# A nanobody against Chloroflexota GrpE: residue changes at the interface

The target is the protein GrpE from Chloroflexota, possibly one domain of it, and the binder is a nanobody of 120 residues. GrpE proteins are nucleotide exchange factors for the chaperone DnaK.

Target sequence: MKGTIHRGENGVSEQDTIRSDAAEAAAAAEETAESPAPEAANGASETVSREHFEAVQAQAQQYMQGWQRERAEFANFKRRVERERTETYQHASADVIKQLLPIIDDFERAMANIPEELNDNPWVSGVSMIGKKFERLLEHFSVTAIDPTGQPFNAEKHEAVIMDESDTVESGHVIETLQRGYIVGDRVIRPALVRVAR

Starting nanobody sequence: QVQLQESGGGLVQPGGSLRLSCAASGSFDVILLRGWYRQAPGKQREQVATINSYGKKHYADSVKGRFTISRDNAKNTVYLQMNSLKPEDTAVYYCNAVVLDLDRNPINSWGQGTQVTVSS

Folding the sequences together gives this model.
Amino acid sequence: MKGTIHRGENGVSEQDTIRSDAAEAAAAAEETAESPAPEAANGASETVSREHFEAVQAQAQQYMQGWQRERAEFANFKRRVERERTETYQHASADVIKQLLPIIDDFERAMANIPEELNDNPWVSGVSMIGKKFERLLEHFSVTAIDPTGQPFNAEKHEAVIMDESDTVESGHVIETLQRGYIVGDRVIRPALVRVAR
Amino acid sequence: QVQLQESGGGLVQPGGSLRLSCAASGSFDVILLRGWYRQAPGKQREQVATINSYGKKHYADSVKGRFTISRDNAKNTVYLQMNSLKPEDTAVYYCNAVVLDLDRNPINSWGQGTQVTVSS
């Protein structure tokens, strides 16, 4: 009839048929589903039924599993936030660099078209050093140029503006780079503008 | 929005010279005057002489040593000096530019062409 785990009490043993851990007493432990039950509380038992013990143990296991799930979800959230923060910095840096590229292009074009009689001018040499500062700035942000002359056309990194016949460059290869592209890691900030052999 | 106007074509005797000009006008952020192409009757358009935005020049093998490309950025003009002209040089010569609009979108632009005829 009774099959429970007891905390023995000499001379007082009222069976806990499935009582909670707290259902026992020198006076009998009794009312159970009685919460706001209006009546007086019963005595407590020093024993609990196997069924009550297993129910509490199952609930503890459920709480542990819930806690483990929440911990895993929080760890995943933290990884995602750190990834997003890193990506945000990279995107912001790339956006700033993208706005600077037209200025860098204009400077390079100006320096490439200096009249030949000025090539040895010390002032021109001094100004040309600004180009090296732009190169160092791009290097600082891990930005590299895309200058694919002679290479196969790549639609991910190149934009073909003109397709021409060529007797010296293989079909599908870049004949010349009209404007350099720029890339950081796998992110193409701006594709190279190219002329491609047909 | 960009207009390319070629000039300097005409009729010339073999061994003669002509100087082509192409002036760009209109509204743009940047214009990359690339140079000159030609199309003879019954042939496809071919590159003659180009100059990229970094000043590097390229010539078709058939015109090397005879033709010289130059560019005046202050006037937005590209020139083709054609010396030692041959009947094979008879074609319509086209100016080409890549225009970058205010949003940096590339637009490939062509002039209407100028006729060069080399015959006795």

Numbering runs sequentially along each chain. Every structure here is modelled, and every reported effect on binding is a calculation, not a laboratory measurement.

The starting nanobody is modelled against a mixed surface of the target. Val161, Ile162, Leu178 and Leu193 offer greasy side chains, Asp164, Asp167 and Glu176 carry negative charge, and Arg195 carries positive charge. On the binder, Arg34 in CDR1 packs on the target's Ile162 and Leu178 and pairs with its Glu176, but lies close to the like-charged Arg195. In CDR2, the side chain of Ser53 hydrogen-bonds to the backbone of the target's Leu178, and Tyr54 packs on Glu108 and Arg180. From CDR3, Val98, Pro106 and Asn108 cover the target's Val161 and its neighbours. The framework adds Tyr37 at the target's Asp164 and Gln47 at its Arg195.

Each round tests one or more replacements on the best design so far, called the baseline.

## 1. Round 1: R104I

R104I, in CDR3, underperforms the baseline in silico, so Arg104 stays. In the baseline this arginine has no steady contact with the target, and the isoleucine variant gives no binding arrangement that can be trusted. With no contact to point to on either side, the result remains unexplained.

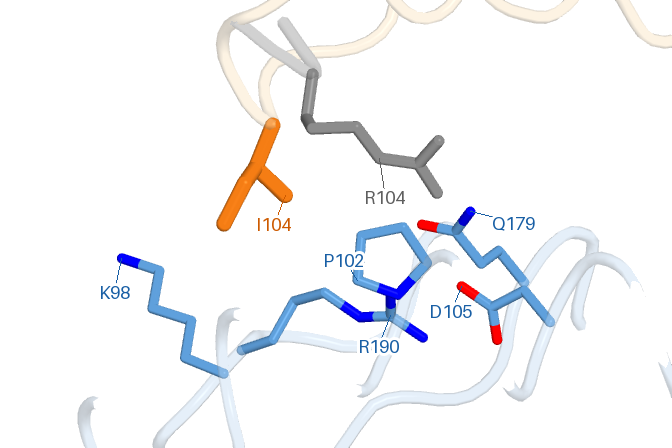
The binder's R104I replacement, laid onto the earlier design's pose, with the old side chain in gray, the new one in orange and target residues, including Pro102 and Asp105, in blue. Here and below, any dashes link polar atoms that lie close in one sampled model; the discussion ignores those that don't recur across predictions.

## 2. Round 2: G55F + R104K

The pair G55F + R104K, in CDR2 and CDR3, is expected to hurt binding, and the baseline is kept. Gly55 only grazes the target's Ala112, while Arg104 again has no lasting partner. Neither new side chain can be placed reliably. Phenylalanine is far bulkier than glycine and may crowd the loop, but the two replacements came together and the blame cannot be divided.

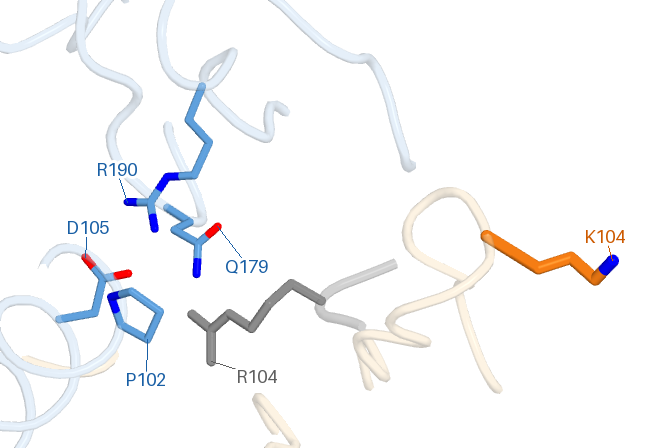
The binder's R104K replacement, laid onto the earlier design's pose, near the target's Pro102, Asp105, Gln179 and Arg190.

## 3. Round 3: V98M

V98M, in CDR3, ranks below the baseline and is not carried forward. Val98 packs on the target's Val161, one greasy side chain against another. Methionine is also greasy, but longer and more flexible, so size may matter here more than polarity. The variant has no dependable pose in which to check that idea.

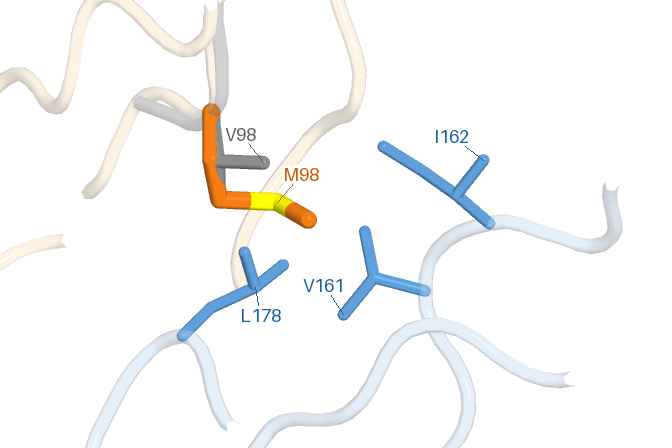
The binder's V98M replacement, laid onto the earlier design's pose, near the target's Val161, Ile162 and Leu178.

## 4. Round 4: S53G + N108I

Together, S53G + N108I are predicted to weaken binding, and both are dropped. The baseline's Ser53 side chain hydrogen-bonds to the backbone of the target's Leu178, and Asn108 packs on Val161 and Ile162. Glycine has no side chain with which to make the first contact, which probably costs something. No trustworthy pose shows what Ile108 does, and the two effects cannot be separated.

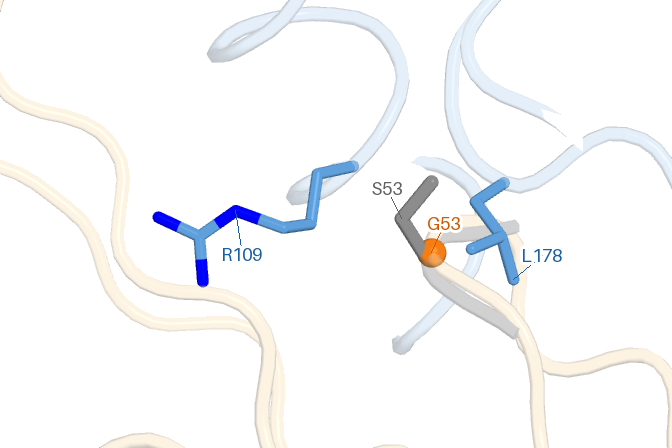
The binder's S53G replacement, laid onto the earlier design's pose, near the target's Arg109 and Leu178.

## 5. Round 5: H58D

H58D, in CDR2, outperforms the baseline in silico, and Asp58 is carried forward. His58 makes only marginal contact with the target's Arg195. Asp58 shows no steady contact either, and Tyr37 loses its packing on the target's Asp164. The contacts therefore do not account for the gain directly; a negative charge in the neighbourhood of Arg195 is a plausible, unproven reason.

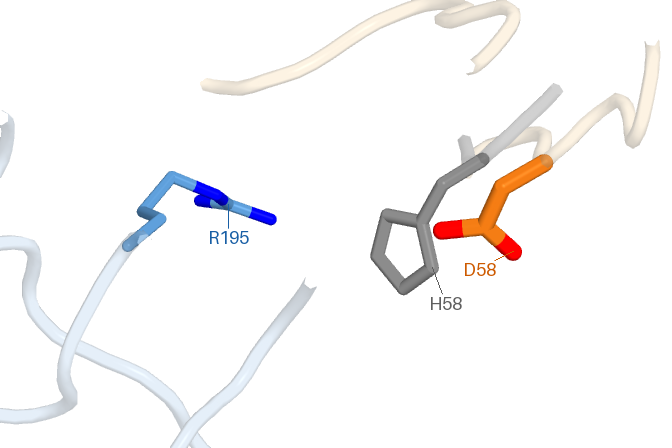
The binder's H58D replacement near the target's Arg195.

## 6. Round 6: S53N

With S53N, the predicted improvement is large, and Asn53 joins the baseline. The whole nanobody also shifts on the target. Ser53 had used its side chain to reach the backbone of the target's Leu178; Asn53 instead packs on Arg109, and its own backbone hydrogen-bonds to Asn113.

Around it, the binder's Val30 now packs on the target's Arg109, Leu33 on Leu178 and Tyr37 on Asp164. Arg34 gives up its packing on Ile162 and its salt bridge with Glu176, but also escapes the like charge of Arg195. With so much moving at once, the gain is better assigned to the new arrangement than to the asparagine side chain alone.

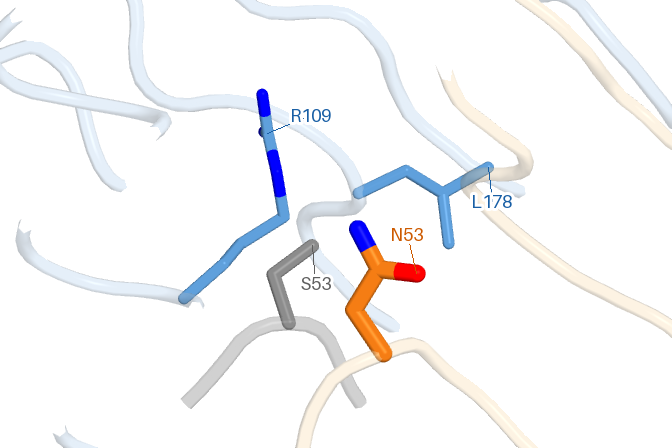
The binder's S53N replacement near the target's Arg109 and Leu178.

## 7. Round 7: N108W

N108W, in CDR3, is expected to hurt, so Asn108 remains. In the shifted pose, the Asn108 side chain hydrogen-bonds to the backbone of the target's Val161. Trp108 makes only slight contact with that same residue. The large aromatic ring probably fits poorly where a small polar group had sufficed.

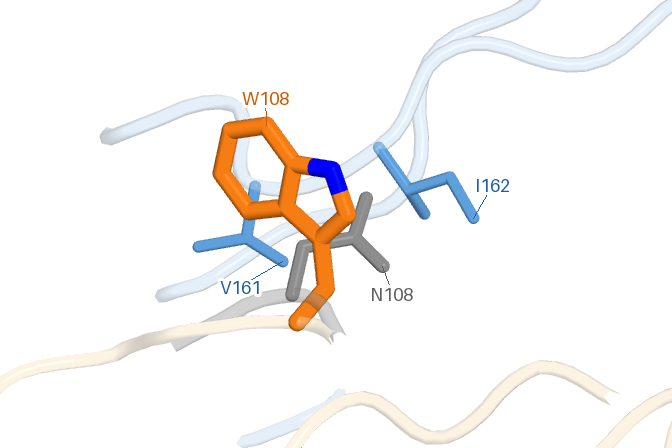
The binder's N108W replacement near the target's Val161 and Ile162.

## 8. Round 8: T50Y

T50Y, in CDR2, underperforms the baseline and is set aside, even though it adds contacts. Thr50 scarcely meets the target's Arg195, whereas Tyr50 packs on both Asp164 and Arg195. At the same time, the binder's Tyr37 loses its packing on Asp164. The bulky newcomer seems to displace a neighbour rather than add to it.

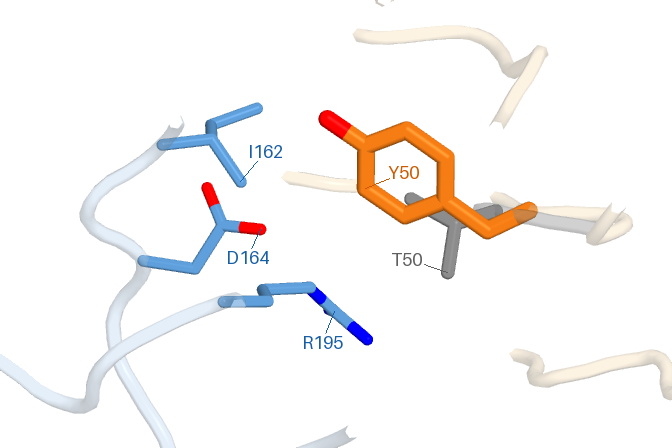
The binder's T50Y replacement near the target's Ile162, Asp164 and Arg195.

## 9. Round 9: R34M + N53S

The pair R34M + N53S outperforms the baseline in silico, and both replacements are carried forward. Position 53 thus returns to serine, now in the shifted pose. Ser53 keeps the packing on the target's Arg109 and the backbone hydrogen bond to Asn113, and adds a hydrogen bond to Arg109. Neither Arg34 nor Met34 touches the target steadily.

Two contacts disappear: Leu32 on the target's Leu178, and Asn108 with the backbone of Val161. The extra polar contact from Ser53 may help, but Met34 arrived with it and could share the credit.

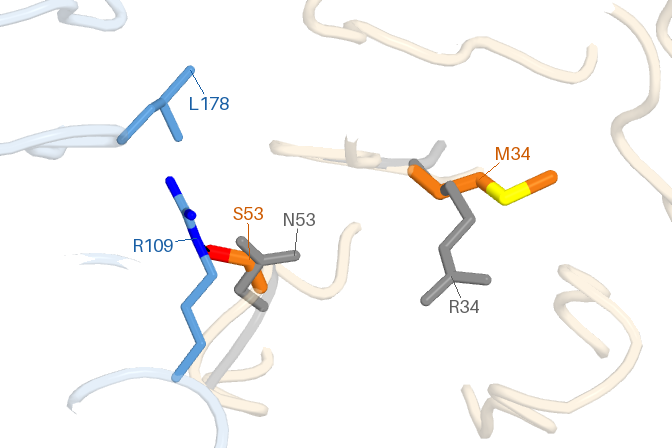
The binder's N53S and R34M replacements near the target's Arg109 and Leu178.

## 10. Round 10: Y54R

Y54R, in CDR2, leaves the prediction essentially unchanged, and Tyr54 is retained. The tyrosine packs on the target's Glu108, Arg109 and Ala112; Arg54 keeps only Ala112. Ser53 loses its hydrogen bond to the target's Arg109, while Asn108 regains the one to the backbone of Val161. These losses and gains may roughly cancel.

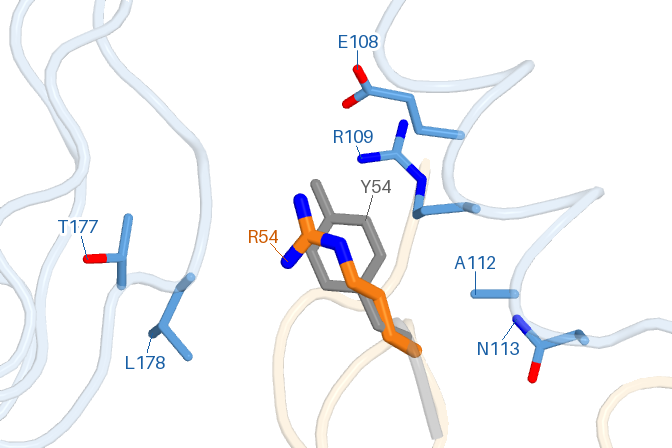
The binder's Y54R replacement near the target's Glu108, Arg109, Ala112 and Leu178.

## 11. Round 11: L33R

L33R, in CDR1, comes out level with the baseline, so Leu33 stays. Leu33 packs on the target's Leu178. Arg33 does that too, adds packing on Ile162 and Arg195, and forms salt bridges with Asp164 and Glu176. It also brings its positive charge close to that of Arg195, and the binder's Val98 loses its packing on Val161. Repulsion between the two arginines may offset the new attractions.

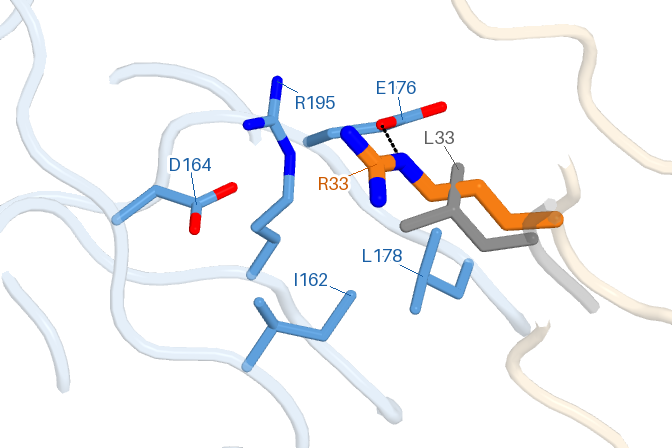
The binder's L33R replacement near the target's Ile162, Asp164, Glu176, Leu178 and Arg195.

## 12. Round 12: R104I

R104I returns, now on a different baseline, and makes no clear difference; Arg104 is kept. In the current pose, Arg104 packs on the target's Pro102, and Ile104 has no steady contact. Losing that packing changes little, which suggests it contributes modestly. The same replacement ranked worse in the first round, so its effect depends on the surrounding design.

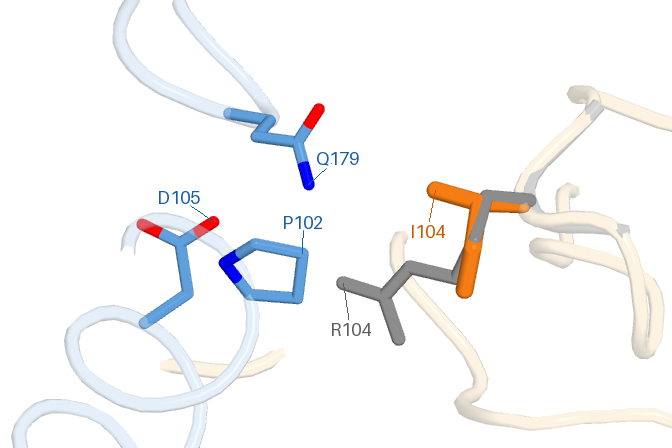
The binder's R104I replacement near the target's Pro102, Asp105 and Gln179.

## 13. Round 13: L33D + N52Y

Combining L33D + N52Y is predicted to weaken binding, and neither is retained. Leu33 gives up its packing on the target's Leu178, and Asp33 forms a salt bridge with Arg195, but the one from Asp58 to that same arginine is lost. Asn52 had hydrogen-bonded to and packed on the target's Glu176; Tyr52 packs on Glu176 and Leu178 without the hydrogen bond.

Elsewhere, the binder's Leu32 gains packing on Leu178, Tyr37 a hydrogen bond to Arg195, and Lys56 a salt bridge with Glu176. These do not rescue the pair. One acid may simply be replacing another at Arg195, though the separate effects are unknown.

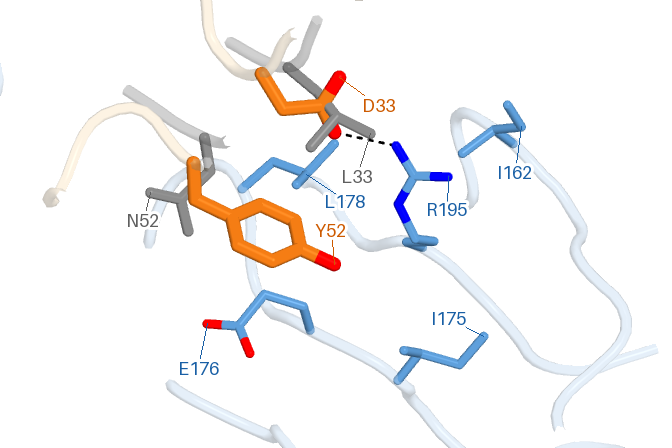
The binder's N52Y and L33D replacements near the target's Glu176, Leu178 and Arg195.

## 14. Round 14: Y54L

Y54L performs about as well as the baseline, which keeps its tyrosine. Leu54 packs on the same three target residues, Glu108, Arg109 and Ala112, and the binder's Leu32 gains packing on Leu178. A greasy side chain without an aromatic ring appears to cover this patch adequately.

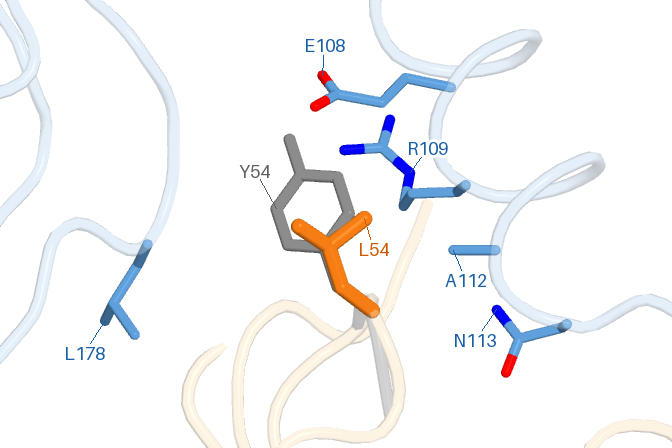
The binder's Y54L replacement near the target's Glu108, Arg109, Ala112 and Leu178.

## 15. Round 15: Y54I

Y54I likewise brings no appreciable change, and the baseline stands. Ile54 packs on the target's Arg109 and Ala112 but no longer on Glu108, while Leu32 again gains packing on Leu178. Contact with Glu108 therefore seems dispensable at this position.

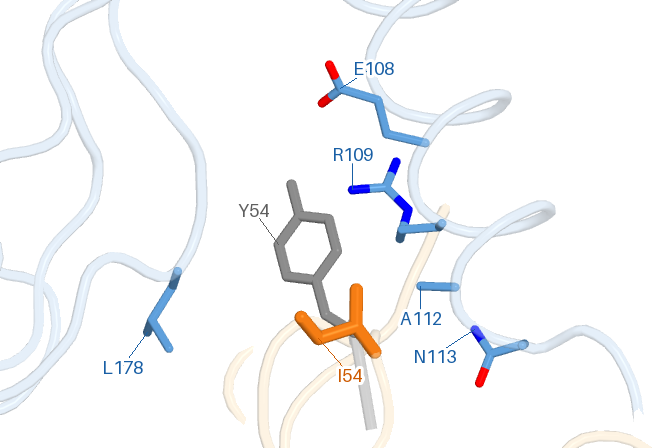
The binder's Y54I replacement near the target's Glu108, Arg109, Ala112 and Leu178.

## 16. Round 16: T50E + R104F

T50E + R104F falls below the baseline in silico, and both replacements are rejected. Glu50 gains a salt bridge with the target's Arg195 but sits close to the like-charged Glu176. Phe104 packs on Pro102, just as Arg104 does.

The binder also loses Asp58's salt bridge with Arg195, Tyr37's packing on Asp164 and Val98's packing on Val161. Repulsion from Glu176 and the loss of Asp58's pairing are likely costs, but the joint test cannot isolate them.

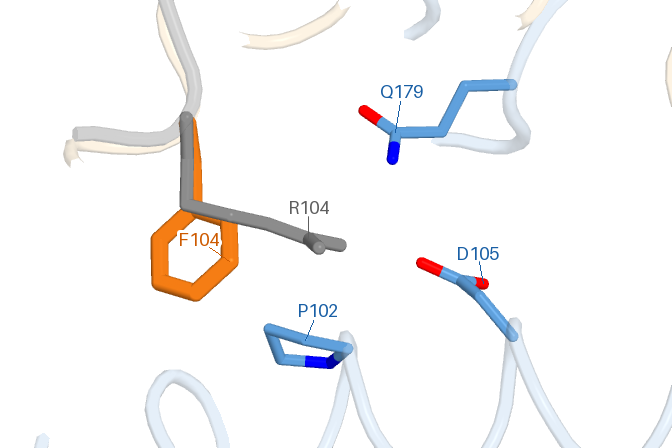
The binder's R104F replacement near the target's Pro102, Asp105 and Gln179.

## 17. The resulting design

The best design overall is the one reached in round 9, predicted to bind far better than the start.

Final nanobody sequence: QVQLQESGGGLVQPGGSLRLSCAASGSFDVILLMGWYRQAPGKQREQVATINSYGKKDYADSVKGRFTISRDNAKNTVYLQMNSLKPEDTAVYYCNAVVLDLDRNPINSWGQGTQVTVSS

It differs from the start at only two positions, R34M and H58D, because position 53 went from serine to asparagine and back. That same serine now meets the target's Arg109 and Asn113 instead of Leu178, so an unchanged residue can play a new part once the binder has moved.

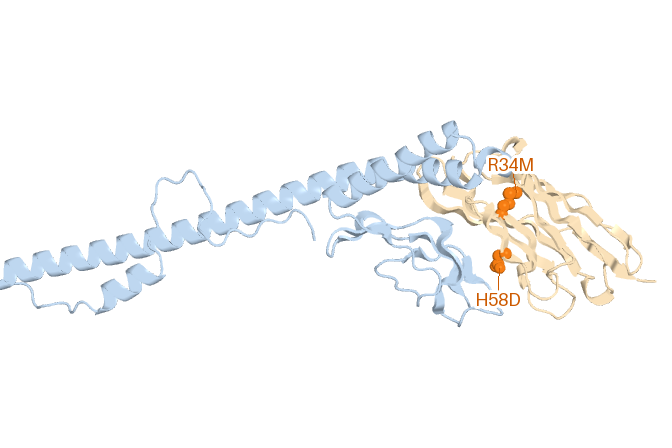
The whole final complex, with the target in pale blue, the binder in pale orange and the side chains that differ from the start as orange spheres.

## 18. What this target wants from a binder

The predictions favor a nanobody that settles CDR2 against the target's Arg109, Ala112 and Asn113, while CDR1, CDR3 and the framework cover the strands and loops around Val161, Leu178 and Arg195.

At position 53, a small polar residue suits the site: both serine and asparagine work in the shifted pose. Position 54 is tolerant, since tyrosine, leucine, isoleucine and arginine rank alike. Position 58 favors aspartate, which in the final model pairs with the target's Arg195. Position 52 is modelled with asparagine bonded to Glu176, and its only replacement, tyrosine, failed alongside another change.

Position 33 accepts leucine or arginine; aspartate looks doubtful, having been tested only in a losing pair. In CDR3, valine at 98 is favored over methionine, though that comparison predates the shift. Asparagine at 108 is favored over tryptophan, and position 104 tolerates isoleucine in the later design. Val30, Tyr37, Gln47 and Pro106 also make contacts, but their own replacements were never tried.

The main things to avoid are bulk at position 50, where tyrosine is expected to hurt, and a large aromatic at 108. Glutamate at 50 is also suspect, with its charge near Glu176. More broadly, a new contact is worth little if it takes a partner from a neighbour, and a replacement judged in one pose deserves another look after the binder shifts.